User: A tyrosine sits on a loop of the target, a histidine kinase from Saccharophagus degradans, possibly just one domain. How does this nanobody meet it?

Target: MAIKGVIICKNEDSHLAAADIGWGEGIVVELSDSSDVKIGDTLSGLSRGYMVTPCYNETSQSVLTVTVLSGGLPMDAACEIVSNEFERIAS

Starting nanobody: QVQLVESGGGLVQPRGSLRLSCAASGFTFPIIFMSWYRQAPGKEREMVSTIFVRYGYTNYSDSVKGRFTISRDNAKNTVYLHMNSLKPEDTAVYYCNAKSNKDRPWGQGTQVTVSS

Expert: Numbering each chain sequentially, that is target Tyr50, held by binder Met47, Ser49, Thr50 and Asn59. Nearby, binder Phe52, Tyr55 and Tyr57 cover target Leu69, Leu73 and Ile81. All structures here are computed, and changes in binding reflect a model's assessment of each interface, not measurements. Each trial mutates the reference, the best nanobody so far.

User: What comes of proline 30 to tyrosine with tyrosine 57 to isoleucine?

Expert: This is a far poorer predicted binder. Pro30 had a backbone hydrogen bond to target Asn84, and Tyr57 lay against target Leu73 and Ile81. The variant cannot be placed reliably, so the cause is unclear.

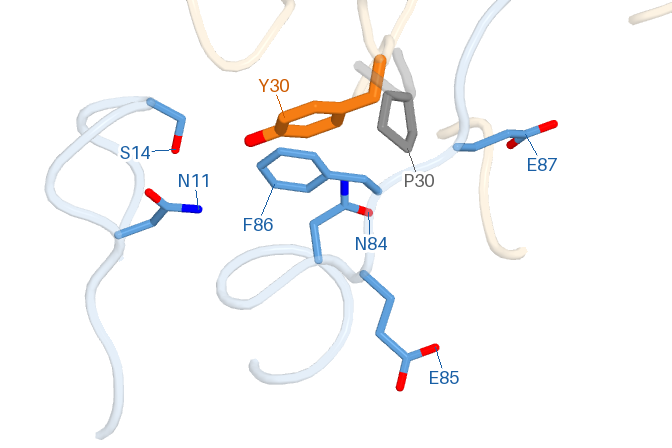
Proline 30 to tyrosine near target Asn84 and Phe86, with the old side chain gray, the new orange and target residues blue. Only one of the repeated predictions is pictured each time, with dashes for its possible hydrogen bonds; the description keeps to bonds found in a majority of the models.

User: Serine 35 to alanine and lysine 102 to arginine?

Expert: The pair underperforms badly in silico. Ala35 loses a faint contact with target Tyr50, while Arg102 hydrogen-bonds to target Glu12, Asp13 and His15. The nanobody shifts, and losing contacts with target Leu16 and Asn84 may outweigh those bonds.

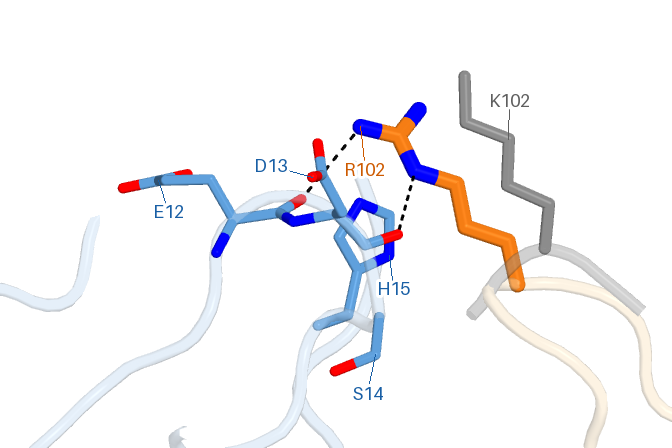
Lysine 102 to arginine near target Glu12, Asp13 and His15, with the old binder overlaid on the new pose.

User: Phenylalanine 33 to glutamine, plus tyrosine 57 to phenylalanine?

Expert: That makes a much poorer predicted binder. Gln33 trades nonpolar contact with target Leu16 and Leu69 for a hydrogen bond to Leu69's backbone. Phe57 touches target Ala77 instead of Leu73, and the pose moves.

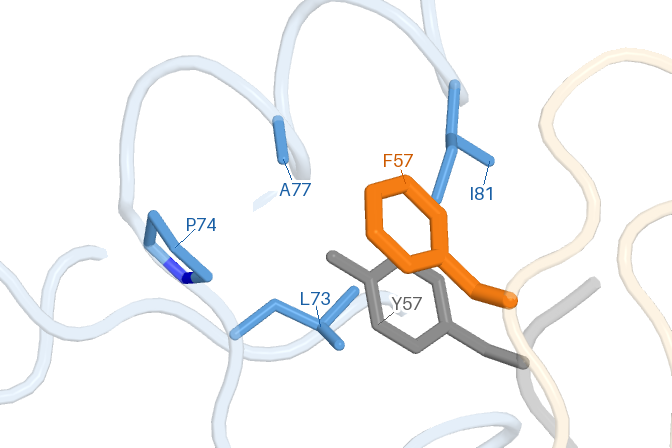
Tyrosine 57 to phenylalanine near target Leu73, Ala77 and Ile81.

User: Arginine 54 to lysine and asparagine 101 to arginine?

Expert: This variant outperforms in silico and becomes the reference. Lys54 forms a salt bridge with target Glu80, which Arg54 only grazed. Arg101 exchanges hydrogen bonds to target Ser14 and Asn84 for an Asp13 salt bridge and contact with Phe86. Binder Thr28 and Phe29 also engage target Glu87 to Ile89. Charge pairing plausibly helps, though neither mutation is isolated.

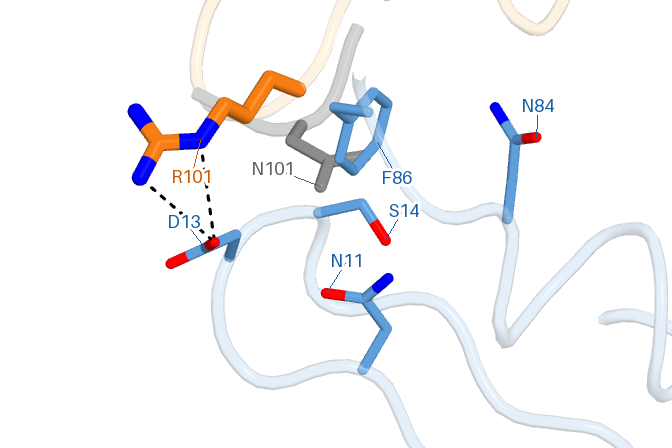
Asparagine 101 to arginine near target Asp13 and Phe86.

User: Isoleucine 32 to aspartate with serine 35 to threonine?

Expert: In silico it underperforms severely, with no dependable pose. Ser35 only brushed target Tyr50, but Ile32 rested on target Leu16 and Phe86, where burying a charge would probably be costly.

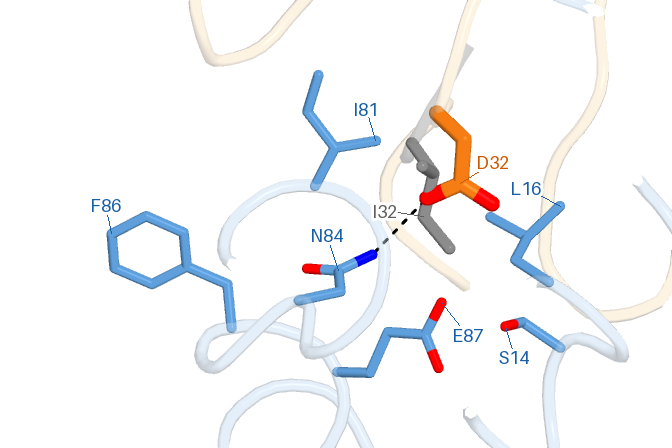
Isoleucine 32 to aspartate near target Leu16 and Phe86.

User: Tyrosine 55 to arginine and asparagine 59 to tryptophan?

Expert: The result is a poorer predicted binder. Arg55 makes a salt bridge with target Glu80 but abandons Ala77 and Ile81. Trp59 adds contact with target Gly49 but drops the hydrogen bond to Ser70.

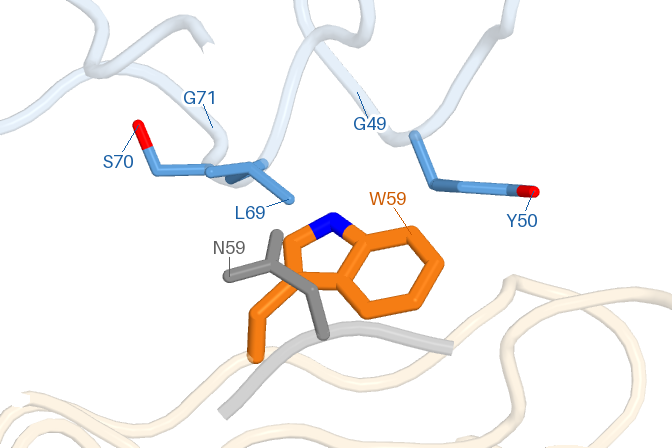
Asparagine 59 to tryptophan near target Gly49, Tyr50 and Ser70.

User: Phenylalanine 52 to tyrosine and arginine 104 to histidine?

Expert: It is a far poorer predicted binder, without a trustworthy pose. An added hydroxyl may fit badly among target Val28, Leu69 and Ile81, and mostly neutral histidine is unlikely to replace Arg104's salt bridge with target Glu30.

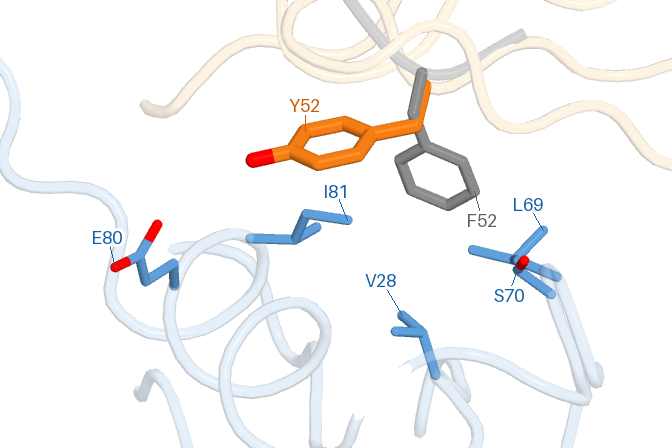
Phenylalanine 52 to tyrosine near target Val28, Leu69 and Ile81, with the variant overlaid on the earlier pose.

User: Phenylalanine 27 to tyrosine, with tyrosine 55 to asparagine?

Expert: These underperform in silico. Tyr27 sits more firmly against target Ile89, and Asn55 still reaches target Glu80 and Ile81. However, binder Met47 loses target Met51 and Thr67, and the smaller Asn55 presumably covers less surface.

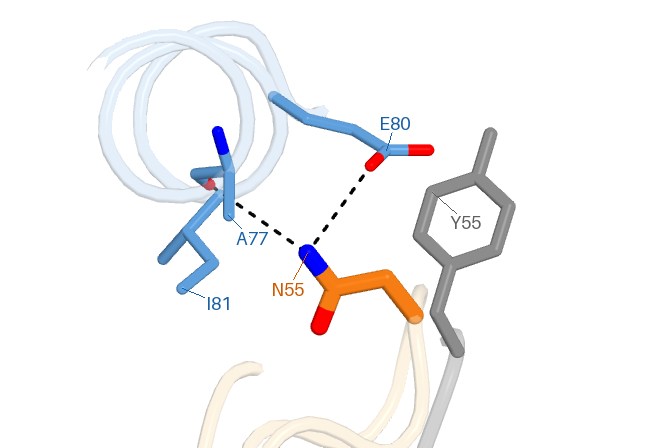
Tyrosine 55 to asparagine near target Ala77, Glu80 and Ile81, with the old binder overlaid on the new pose.

User: Tyrosine 55 to lysine and tyrosine 57 to isoleucine?

Expert: This is a poorer predicted binder. Lys55 pairs with target Glu80, but both rings are gone and Ile57 scarcely reaches target Leu73, Ala77 and Ile81. A salt bridge seems not to repay that lost coverage.

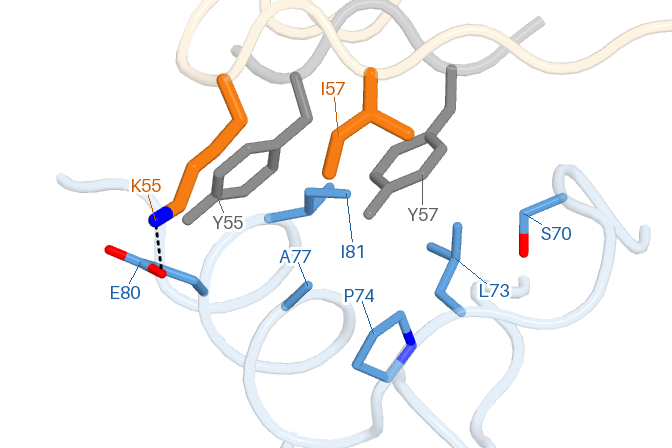
Tyrosine 55 to lysine and tyrosine 57 to isoleucine near target Leu73, Glu80 and Ile81.

User: Phenylalanine 29 to glycine, and lysine 54 to arginine?

Expert: The variant underperforms heavily in silico. Arg54 keeps the salt bridge to target Glu80. Gly29 loses target Phe86, Glu87 and Arg88, and binder Thr28 lets go too, making that loop the likelier cause.

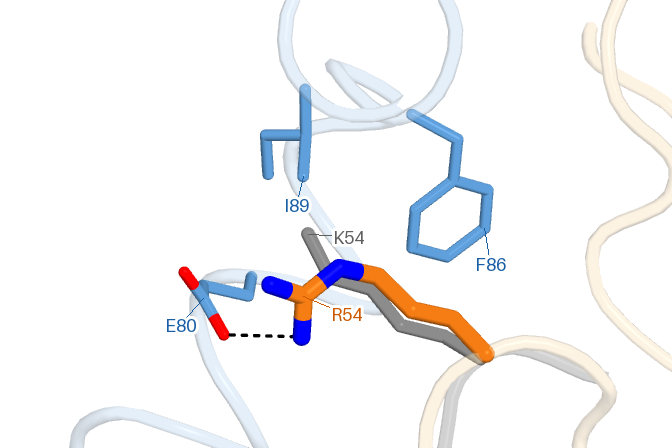
Lysine 54 to arginine near target Glu80.

User: Phenylalanine 29 to asparagine with asparagine 59 to leucine?

Expert: They give a much poorer predicted binder. Asn29 finds no lasting contact, and Leu59 loses target Tyr50 and the hydrogen bond to Ser70. The pose shifts, releasing target Arg88 and Ile89.

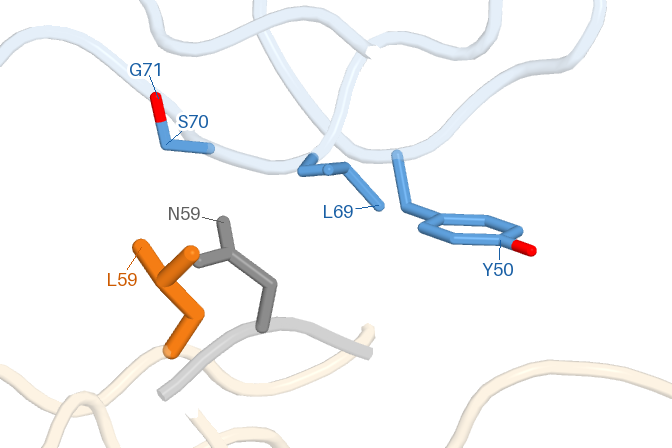
Asparagine 59 to leucine near target Tyr50 and Ser70.

User: Phenylalanine 29 to glutamine and tyrosine 55 to lysine?

Expert: In silico, this underperforms by a wide margin. Gln29 fails to hold the target's Phe86 to Arg88 stretch, while Lys55 makes only a salt bridge with target Glu80, leaving Ala77 and Ile81.

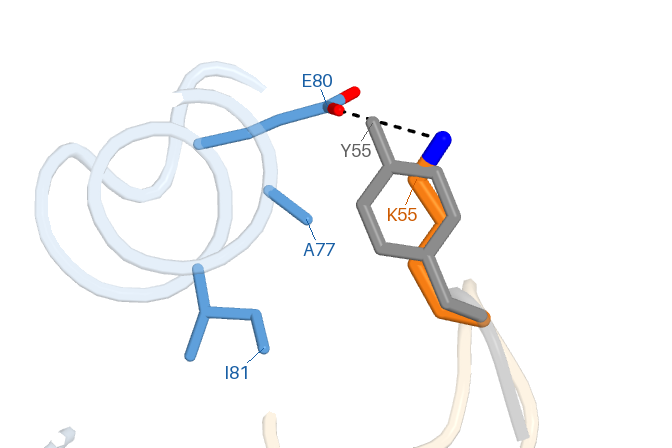
Tyrosine 55 to lysine near target Ala77, Glu80 and Ile81.

User: Lysine 99 to threonine, plus arginine 104 to lysine?

Expert: It is a far poorer predicted binder. Lys104 preserves the salt bridge with target Glu30, but the shorter Thr99 loses target Ser14. Contacts with target Phe86 to Arg88 also weaken, which these local changes do not readily explain.

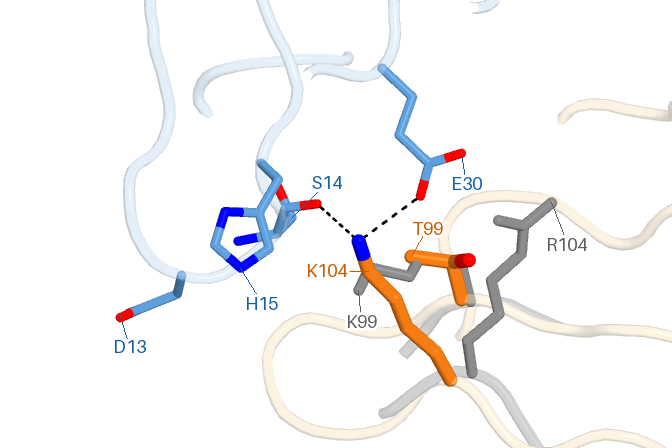
Lysine 99 to threonine and arginine 104 to lysine near target Ser14 and Glu30.

User: Phenylalanine 33 to tyrosine and tyrosine 55 to tryptophan?

Expert: This is a better predicted binder, and both mutations enter the reference. Tyr33 gives up target Leu16 but keeps Leu69 and hydrogen-bonds to Glu30, which binder Lys99 now pairs with too. Trp55 spans target Glu80, Ile81 and Asn84. Keeping rings while extending their reach may be what helps.

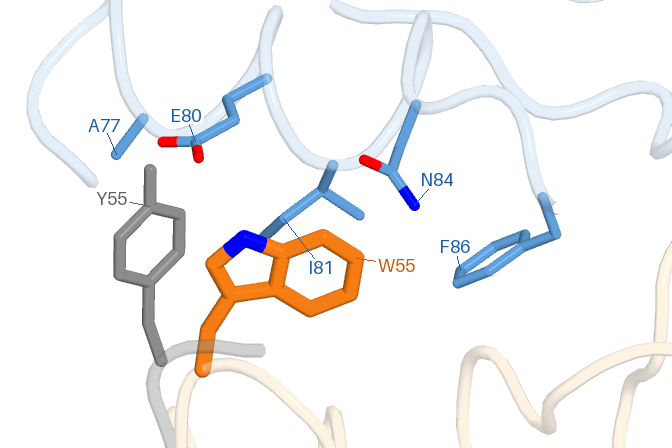
Tyrosine 55 to tryptophan near target Glu80, Ile81 and Asn84.

User: Proline 30 to serine with aspartate 103 to phenylalanine?

Expert: Predicted binding is about level, so the reference stays. Ser30 swaps contact with target Phe86 and Ile89 for hydrogen bonds to Glu87's backbone, which proline, lacking an amide hydrogen, cannot donate. Neither residue at binder position 103 engages the target steadily.

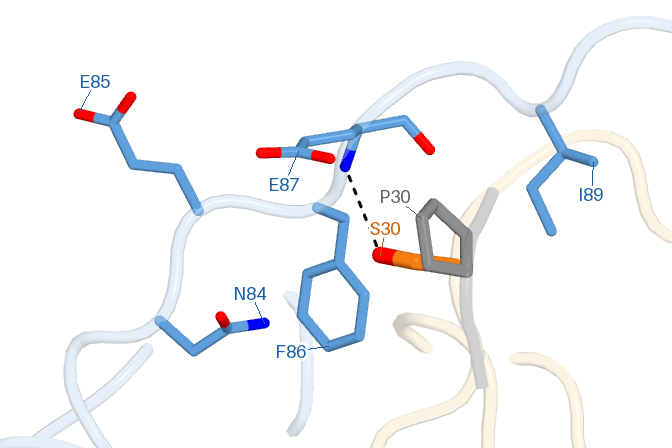
Proline 30 to serine near target Phe86, Glu87 and Ile89.

User: Serine 35 to proline and asparagine 59 to serine?

Expert: The pair performs comparably in silico and is not kept. Pro35 still just skims target Tyr50. Ser59 gains a hydrogen bond to target Leu69's backbone, perhaps offsetting those binder Thr50 loses to target Tyr50.

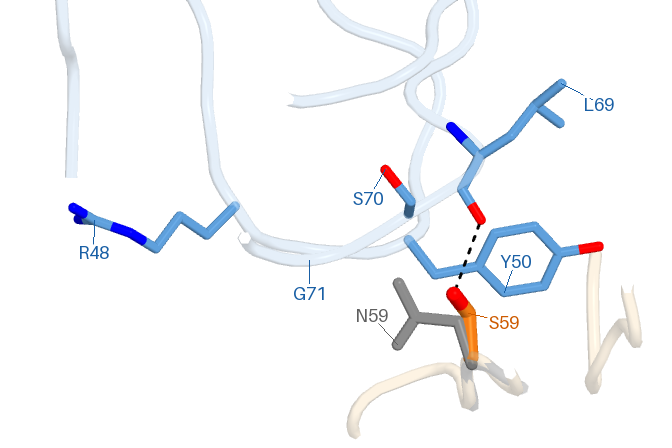
Asparagine 59 to serine near target Tyr50 and Leu69.

User: Phenylalanine 29 to arginine with proline 30 to serine?

Expert: This outperforms in silico and becomes the reference. Arg29 lies along target Phe86 and Arg88, despite the latter's like charge, and hydrogen-bonds to Phe86's backbone. Ser30 again bonds to target Glu87, and binder Ser35 and Tyr37 gain hydrogen bonds to target Tyr50. Ser30 brought no gain in its earlier pairing, suggesting that Arg29 or the combination matters.

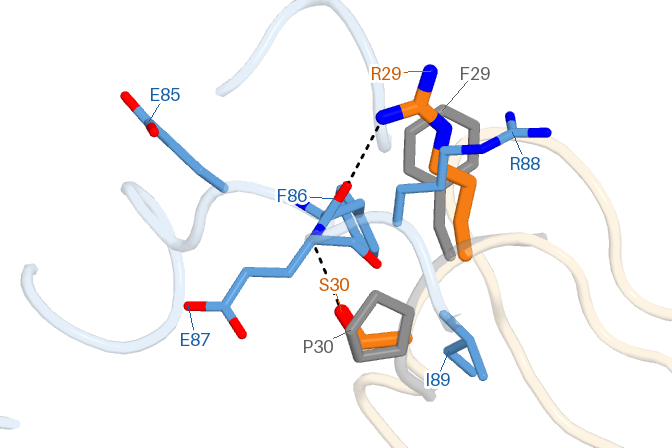
Phenylalanine 29 to arginine and proline 30 to serine near target Phe86, Glu87 and Arg88.

User: Tyrosine 57 to tryptophan and lysine 102 to leucine?

Expert: That is a much poorer predicted binder. Trp57 keeps target Leu73 but trades Ala77 and Ile81 for Pro74, and Leu102 loses target His15. Binder Arg29 also loses its hydrogen bond, so the disruption appears to spread.

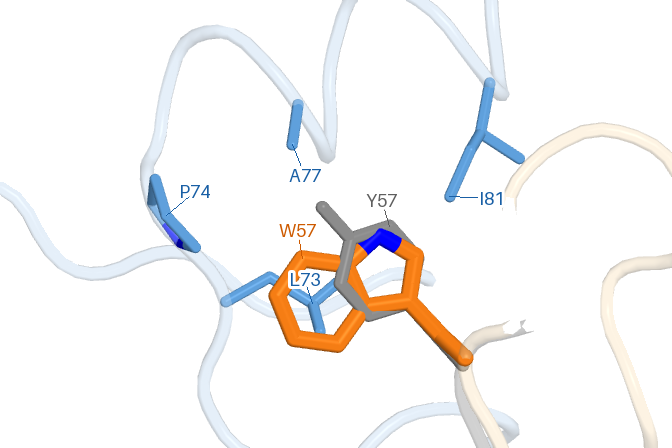
Tyrosine 57 to tryptophan near target Leu73, Pro74, Ala77 and Ile81.

User: Which design comes out best, and what does this target want?

Expert: The best carries Arg29, Ser30, Tyr33, Lys54, Trp55 and Arg101. It is a far better predicted binder than the start, with a confidently modelled interface.

Final nanobody: QVQLVESGGGLVQPRGSLRLSCAASGFTRSIIYMSWYRQAPGKEREMVSTIFVKWGYTNYSDSVKGRFTISRDNAKNTVYLHMNSLKPEDTAVYYCNAKSRKDRPWGQGTQVTVSS

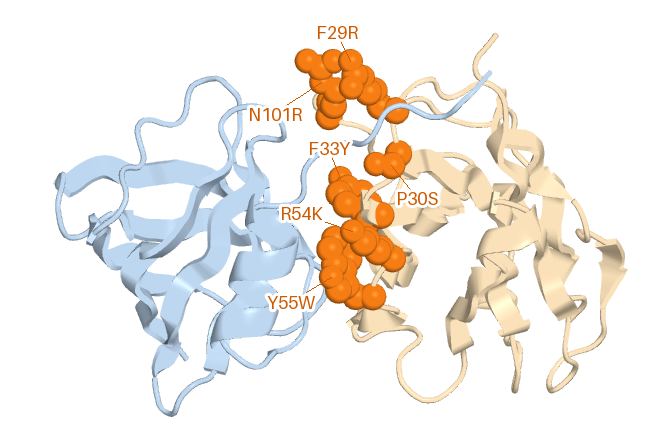
The whole final complex, with the target pale blue, the binder pale orange and side chains differing from the start as orange spheres.

Mutations came in pairs, so individual preferences are inferences. The predictions favor nonpolar cover for target Leu16, Val28, Leu69, Leu73 and Ile81, from binder Ile32 and the rings of Tyr33, Phe52, Trp55 and Tyr57. They favor positive binder residues at 99, 101 and 104 facing target Glu30 and Asp13, and hydrogen-bonding partners such as binder Ser35, Tyr37 and Asn59 around target Tyr50. Target Phe86 to Ile89 suits backbone bonding from binder Thr28 and Ser30, with a large side chain at 29.

They disfavor glycine or amides at binder position 29, a negative charge at 32, and trading the ring at 55 for a salt bridge. Every variant replacing binder Tyr57 or Lys102 also underperforms in silico.